# Fitting a nanobody to an MbcA/ParS/Xre antitoxin

A protein surface that mixes hydrophobic and charged side chains poses two problems at once: a binder must cover the oily patches, yet avoid burying a charge without a partner. Here that surface belonged to an MbcA/ParS/Xre antitoxin family protein from Marinobacter, and the binder was a nanobody. The structures and binding effects described are a prediction model's presumably reasonable estimates, and none was measured.

Target sequence: MARQNQTAIQSVPTADDSQIHTAIPVVLNILDKWQCTEEEKRALLGQLPRSSFYRLQKTPQSVRVTVDLADRLAYLLNIHAGLRLILSDPESVYGWVRRPNDHVWFRGRSAMEIMASGRMEDLIDVFRHIDAARGGWW

Starting nanobody: DVQLQESGGGLVQAGGSLRLSCAASGSILEIYAMGWWRQAPGKEREFVARIRGLLRAKLADSVKGRFTISIDSAENTLALQMNRLKPEDTAVYYCFAKDGGEYWGQGTQVTVSS

Folding the sequences together gives this model.
């Protein structure tokens, strides 16, 4: 069995807010293509109040970068990137998070149903499931 | 397919610095992983550093503390900052991406004179 990354996935240090601010519109576009509702987007980003979410959409450069926000953006990007690695067509890449999943861990739920809890643990668990499927030494 | 183009190589004296850049086609934040490998004359290609999105980078032990890998999402480039260069760092440096497949740049020569 290919070695799965048990030790390497950690958040980016908070040294460069500019990089996080640039990532916000990229992640929001991914969430749009996942067909997320506003409520789902807010949950994924840390149970954001509506006013905070509005600022994140309209003026991402004005958003205060917390460790929690930076981590969530990183995991969301890497969930998407992992799906691009293991799935060959765009419809599957963007549709996967909404499809019911028969895997024993998902128990018929979709990844979106799990991640919509807003808990960081659930976001990380979905990421780990995708990351395990990639195989190899990366 | 991801197209990669390195730049920034050259000749530098030991103790000096160089910054390599790698331009990527498509959004660099959406590529699964990017990194740098190098190949010295007569040696096999070896890992230098990799990064995944906004996650913490991994570096080879031989370059830790001297090299830094980063993504510039505004310019859509991968960078390798190389400090305190040694003659042993002399090699062709290749940008690498993993995204559906494995993609390599053409390489850029780094020569560190004593």
């Amino acid at each position: 069995m290919a070695r799965q990354n048990q030790t390497a996935i950690q958040s980016v240090p908070t040294a460069d807010d500019s990089q996080i601010h640039t990532a916000i519109p990229v992640v929001l576009n991914i969430l749009d293509k996942w067909q997320c509702t506003e409520e789902e987007k807010r949950a994924l980003l840390g149970q954001l109040p509506r006013s905070s979410f509005y600022r994140l959409q309209k003026t991402p450069q004005s958003v205060r970068v917390t460790v929690d926000l930076a981590d969530r953006l990183a995991y969301l990007l890497n969930i998407h990137a992992g799906l691009r690695l293991i799935l060959s067509d765009p419809e599957s890449v963007y549709g996967w998070v909404r499809r019911p999943n028969d895997h024993v861990w998902f128990r018929g739920r979709s990844a979106m149903e799990i991640m919509a809890s807003g808990r960081m643990e659930d976001l990380i668990d979905v990421f780990r499931h995708i990351d395990a499927a990639r195989g190899g030494w990366w | 397919d991801v197209q990669l183009q390195e730049s920034g190589g050259g000749l530098v004296q030991a103790g000096g610095s160089l910054r390599l850049s790698c331009a990527a086609s498509g959004s660099i934040l959406e590529i699964y992983a990017m990194g740098w490998w190098r190949q010295a004359p007569g040696k096999e290609r070896e890992f230098v550093a990799r990064i995944r999105g906004l996650l913490r980078a991994k570096l080879a032990d031989s370059v830790k503390g001297r090299f830094t890998i980063s993504i510039d999402s505004a310019e859509n480039t991968l960078a390798l900052q190389m400090n305190r260069l040694k003659p042993e760092d002399t090699a062709v440096y290749y940008c690498f991406a993993k995204d559906g497949g494995e993609y390599w740049g053409q390489g850029t020569q780094v020569t560190v004179s004593s």

Residues are numbered sequentially along each chain, with no antibody numbering scheme. Every change was made in the binder, and each design was built from and compared with the baseline, the best sequence up to that point.

## Y32T + F96A + G100F

Computed binding fell sharply with Y32T + F96A + G100F, and no reliable complex was predicted. In CDR1, Y32 had lain against target A81, G82, L85 and R134, hydrogen bonding to D131 and R134. In CDR3, F96 had met target W137 and W138, while G100 only grazed R84 and L85. Removing aromatic surface may have hurt, as may crowding at the glycine.

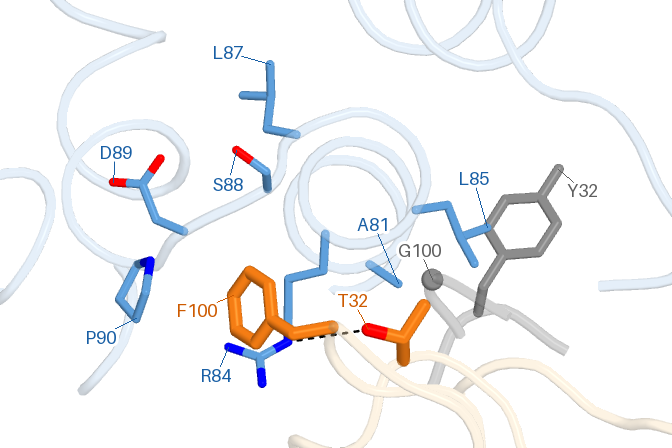
Y32T and G100F near target A81, R84 and L85, with old side chains gray, new ones orange and target residues blue. The close-ups each come from a single predicted structure, whose polar contacts are dashed; the description keeps to bonds found in a majority of the models.

## L29S + R52F + K98S

The design L29S + R52F + K98S ranked far lower and had no convincing pose. L29 of CDR1 had covered target A23 and L77, and K98 of CDR3 had rested on L85 and W138; serine offers little surface for either job. Phenylalanine could not preserve the salt bridge from CDR2's R52 to target D131, although it removed a positive charge near R134.

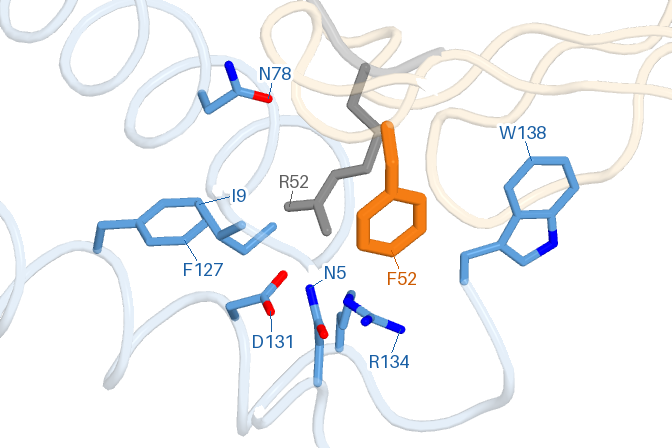
R52F laid onto the baseline pose, near target F127, D131 and R134.

## D99H

On its own, D99H underperformed badly in silico, leaving the binder's placement uncertain. D99 of CDR3 had formed a salt bridge with target R84. Histidine lacks the negative charge, which suggests that this pairing helped anchor the loop.

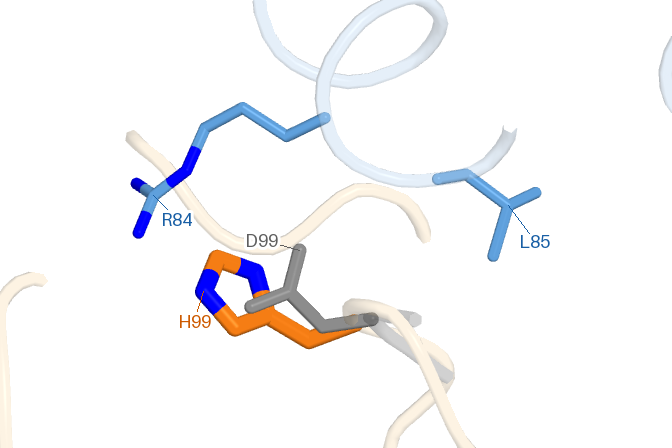
D99H beside target R84 and L85.

## I31L + L54N + K98V

With I31L + L54N + K98V, the design ranked much lower and could not be placed confidently. I31 of CDR1 had only brushed target A81. L54 of CDR2 had sat on target A74 and L77, a nonpolar patch ill suited to asparagine, and valine may have been too short to replace K98 against L85 and W138. These effects could not be separated.

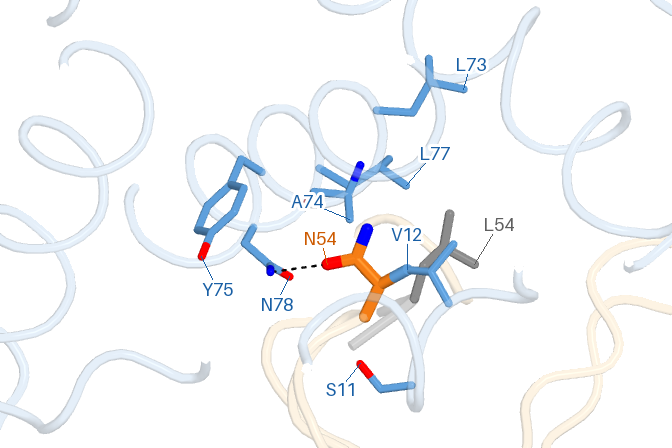
L54N near target L73, A74 and L77.

## L55M

L55M outperformed the baseline in silico. At this CDR2 position, leucine had packed against target N78; methionine kept that contact and also reached Q10 and F127. Its longer, unbranched chain probably fitted the space better, outweighing a lost contact between binder F96 and target W137. L55M was carried forward.

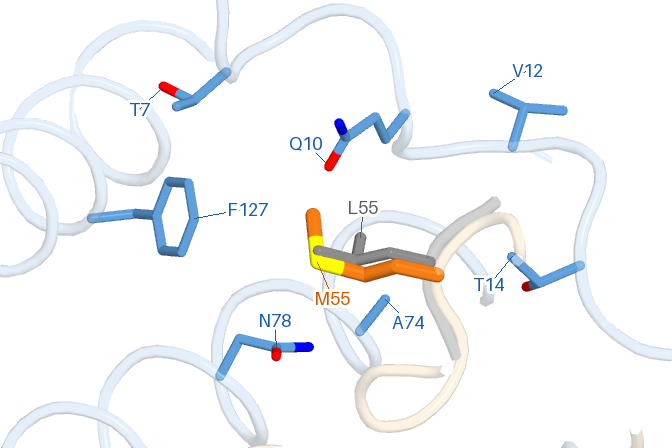
L55M among target Q10, N78 and F127.

## E30N + R52H + L54I

Computed binding dropped steeply for E30N + R52H + L54I, with no dependable pose. E30 of CDR1 had touched target V26, hydrogen bonded to H80 and formed a salt bridge with R84, while R52 had paired with D131. Both replacements gave up those charges. Isoleucine stayed hydrophobic, but its different branching may have disturbed L54's fit against target L73, A74 and L77.

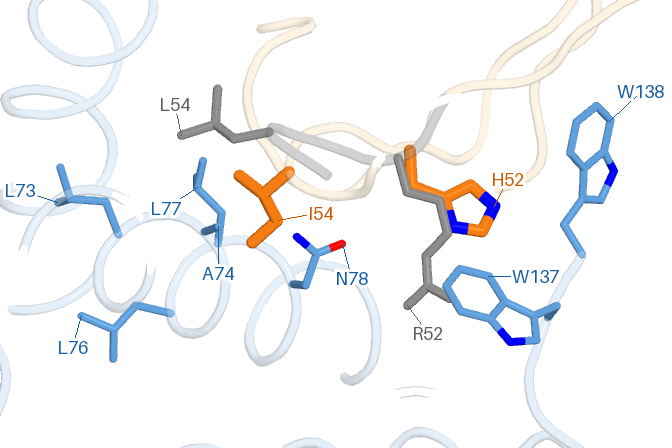
L54I and R52H laid onto the baseline pose, with target L73, A74, L77 and W137.

## R50K

R50K raised computed binding and entered the baseline. Lysine at this CDR2 position packed against target W137 and W138, just as arginine had, so the contacts did not explain the gain.

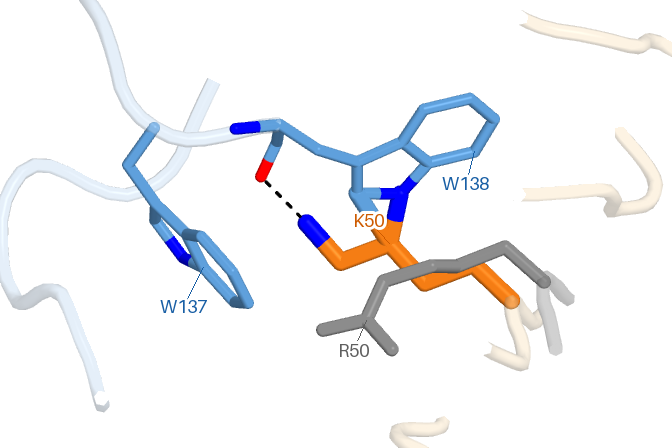
R50K beside target W137 and W138.

## M34I + K50I + K98L

The combination M34I + K50I + K98L ranked higher, and the binder shifted on the target. I50 now lay against target I9 in place of the tryptophans. L98 kept the lysine's contact with L85 and added W138. Position 34 of CDR1 had no persistent target contact before or after.

In the new pose, binder R52 gained packing on target I9 and hydrogen bonds to S11 and N78, while A33 left W138 and framework S73 lost its hydrogen bonds to Q19. Replacing lysines plausibly made hydrophobic surface cheaper to bury, though no single change could be credited. All three were kept.

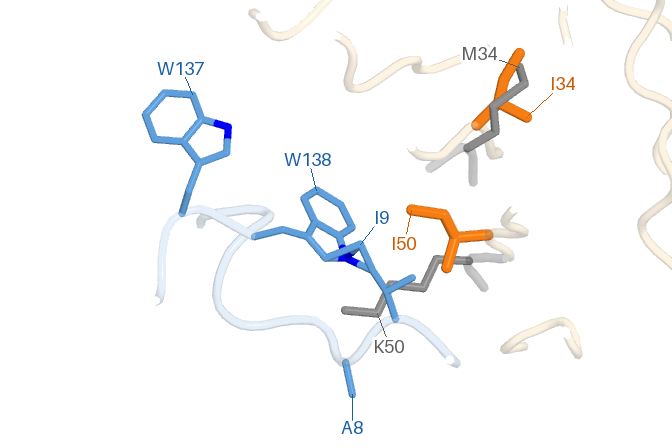
K50I and M34I, with target A8, I9, W137 and W138.

## L54M

L54M sent computed binding down a long way. Leucine had nestled among target Q19, I20, A23, L73, A74 and L77, with a backbone hydrogen bond to T14. Methionine retained I20, A74 and L77 and reached P13, but lost the rest. Binder R52 also let go of target I9 and stopped hydrogen bonding to S11 and N78. This pocket apparently selected for shape as well as hydrophobicity.

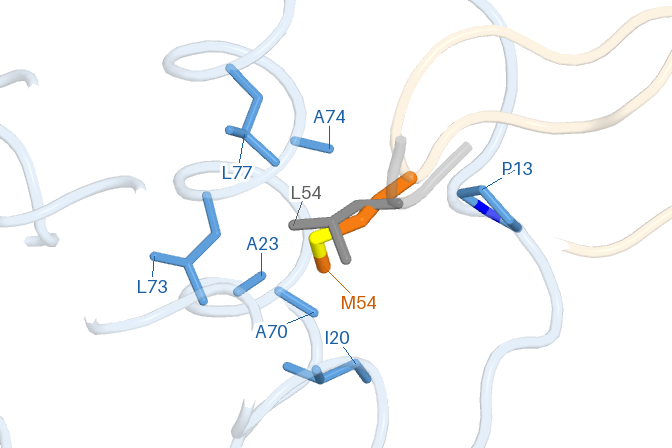
L54M among target P13, I20, A23, L73, A74 and L77.

## I50E + G53D + L54E

In silico, I50E + G53D + L54E underperformed by a wide margin and yielded no credible complex. I50 had touched target I9, the backbone of G53 had hydrogen bonded to N78, and L54 had filled its largely nonpolar pocket. Stripping water from carboxylates is costly, which probably made this acidic CDR2 a poor match.

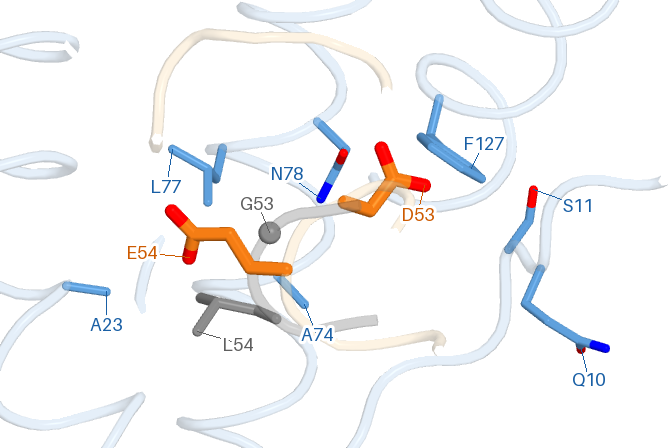
L54E and G53D laid onto the baseline pose, near target A23, A74, L77 and N78.

## L29Q + R52S + K58M

L29Q + R52S + K58M ranked well below the baseline, without a trustworthy pose. Glutamine put a polar group where L29 had covered target A23, V26 and L77, and methionine replaced CDR2's K58 beside Q10. Serine was presumably too short to link target S11, N78 and D131 as R52 had. Any of these changes could have contributed.

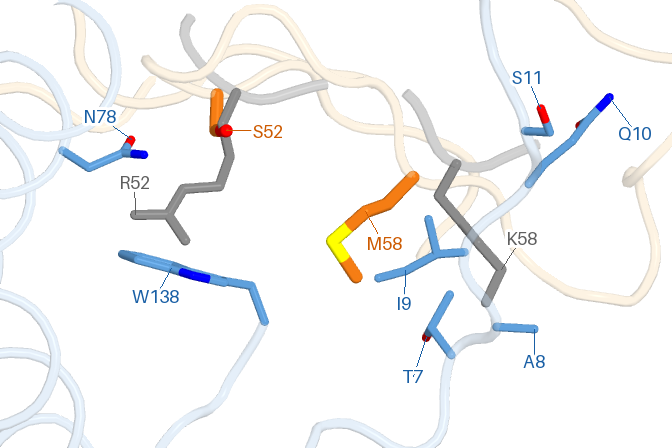
R52S and K58M near target I9, Q10, S11 and N78.

## M55L + K58D + G100R

Computed binding went down markedly with M55L + K58D + G100R. M55 had spanned target S11, V12, P13, A74, Y75, N78 and F127, whereas leucine held only A74 and Y75. D58 scarcely reached Q10, and R52 lost its I9 contact and its hydrogen bonds to S11 and N78. R100 made new hydrogen bonds to the backbone of target R84, L87 and S88, but these evidently did not compensate. The result was consistent with the earlier preference for methionine at 55.

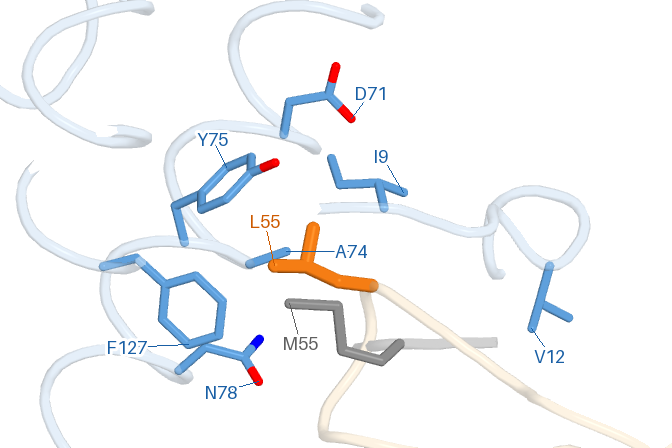
M55L among target V12, A74, Y75, N78 and F127.

## D99L

The single change D99L ranked far lower. Leucine still packed against target R84 but could not form a salt bridge, and binder R52 lost contacts with target I9, S11 and N78. Taken with D99H, this suggested that position 99 needed the charge, and that merely touching the arginine was insufficient.

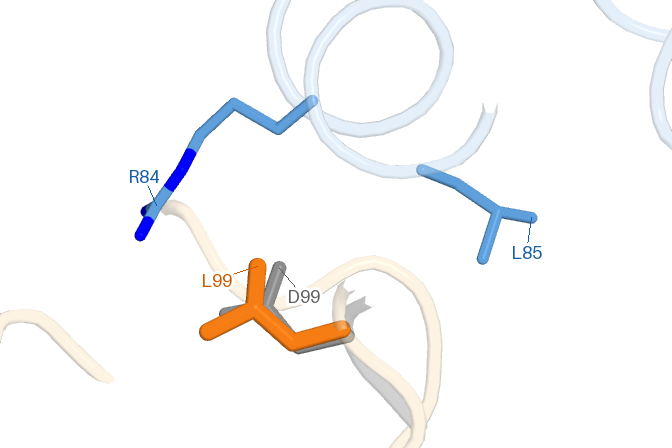
D99L beside target R84 and L85.

## I31N + L54V + R56G

The design I31N + L54V + R56G underperformed heavily in silico, and its pose was unresolved. I31 had made only glancing contact with target A81 and R84. Valine may have underfilled the L54 pocket. R56 of CDR2 had packed on target V12 and shared a backbone hydrogen bond with it; glycine would remove that side chain and could loosen the loop.

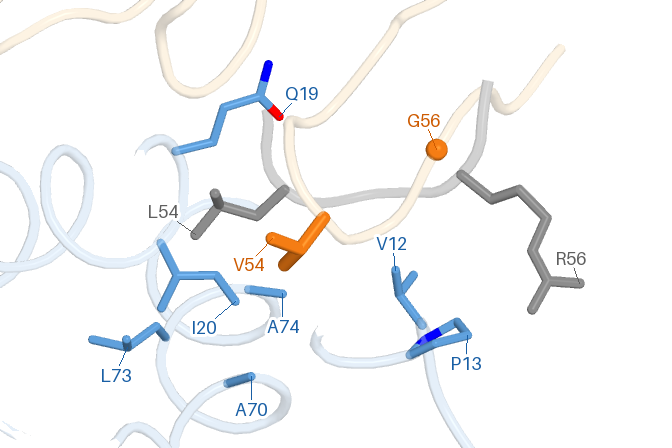
L54V and R56G near target V12, P13, I20 and L73.

## L29W + I31D + I50Y

A large fall in computed binding followed L29W + I31D + I50Y, and no pose was predicted with confidence. Bulky rings may have crowded the places where L29 met target A23, V26 and L77 and where I50 met I9. Aspartate also added a charge at the marginal position 31, so the cause remained ambiguous.

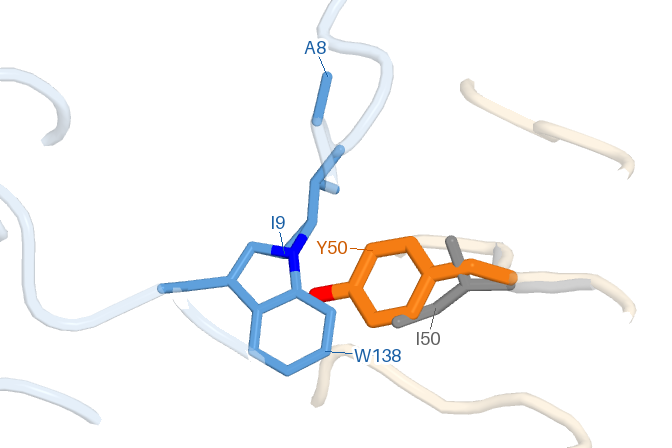
I50Y laid onto the baseline pose, near target A8, I9 and W138.

## G53L

G53L ranked much lower, even though it kept the backbone hydrogen bond to target N78 and added packing on L77. Binder L29 lost L77 and, like S73, came to lie on target T22, while E30 lost V26 and R52 lost I9. The added side chain seemed to displace its neighbors from a surface they already covered well.

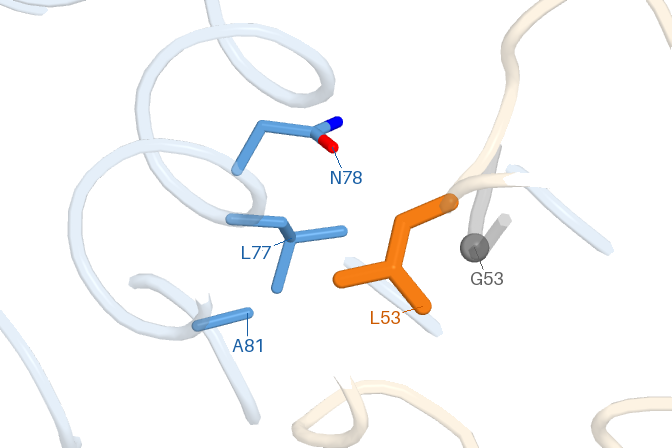
G53L beside target L77, N78 and A81.

## M34I + R50I + L55M + K98L

The best design overall carried M34I + R50I + L55M + K98L, with position 50 having passed through lysine. It ranked far higher than the starting nanobody, and its interface was predicted with confidence.

Final nanobody: DVQLQESGGGLVQAGGSLRLSCAASGSILEIYAIGWWRQAPGKEREFVAIIRGLMRAKLADSVKGRFTISIDSAENTLALQMNRLKPEDTAVYYCFALDGGEYWGQGTQVTVSS

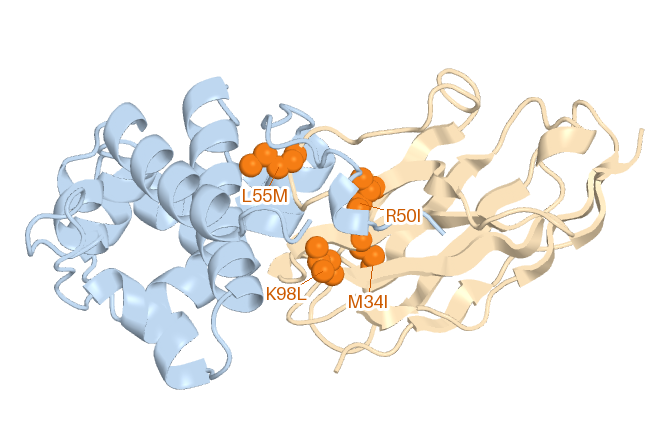
The final complex, with the target pale blue, the binder pale orange and side chains that differ from the start as orange spheres.

## What the target wanted from a binder

The predictions favored a closely fitted CDR2 between the target's helices and its N-terminal loop. Single changes supported leucine at binder 54, in the pocket around target I20, L73 and L77; flexible methionine at 55, reaching toward F127; and glycine at 53, beside N78. They also supported a negative charge at 99, facing target R84.

Other preferences rested on contacts and combined changes. Medium-sized aliphatic side chains suited binder 29, 50 and 98, against target L77, I9 and L85 respectively. An acidic E30 complemented target H80 and R84, the aromatic Y32 met L85 and R134, and the long, basic R52 connected S11, N78 and D131.

The predictions argued against giving up those salt bridges, adding bulk at 53, or putting polar side chains on the hydrophobic patches. Even a conservative swap depended on its setting: methionine in place of leucine raised computed binding at 55 and greatly lowered it at 54.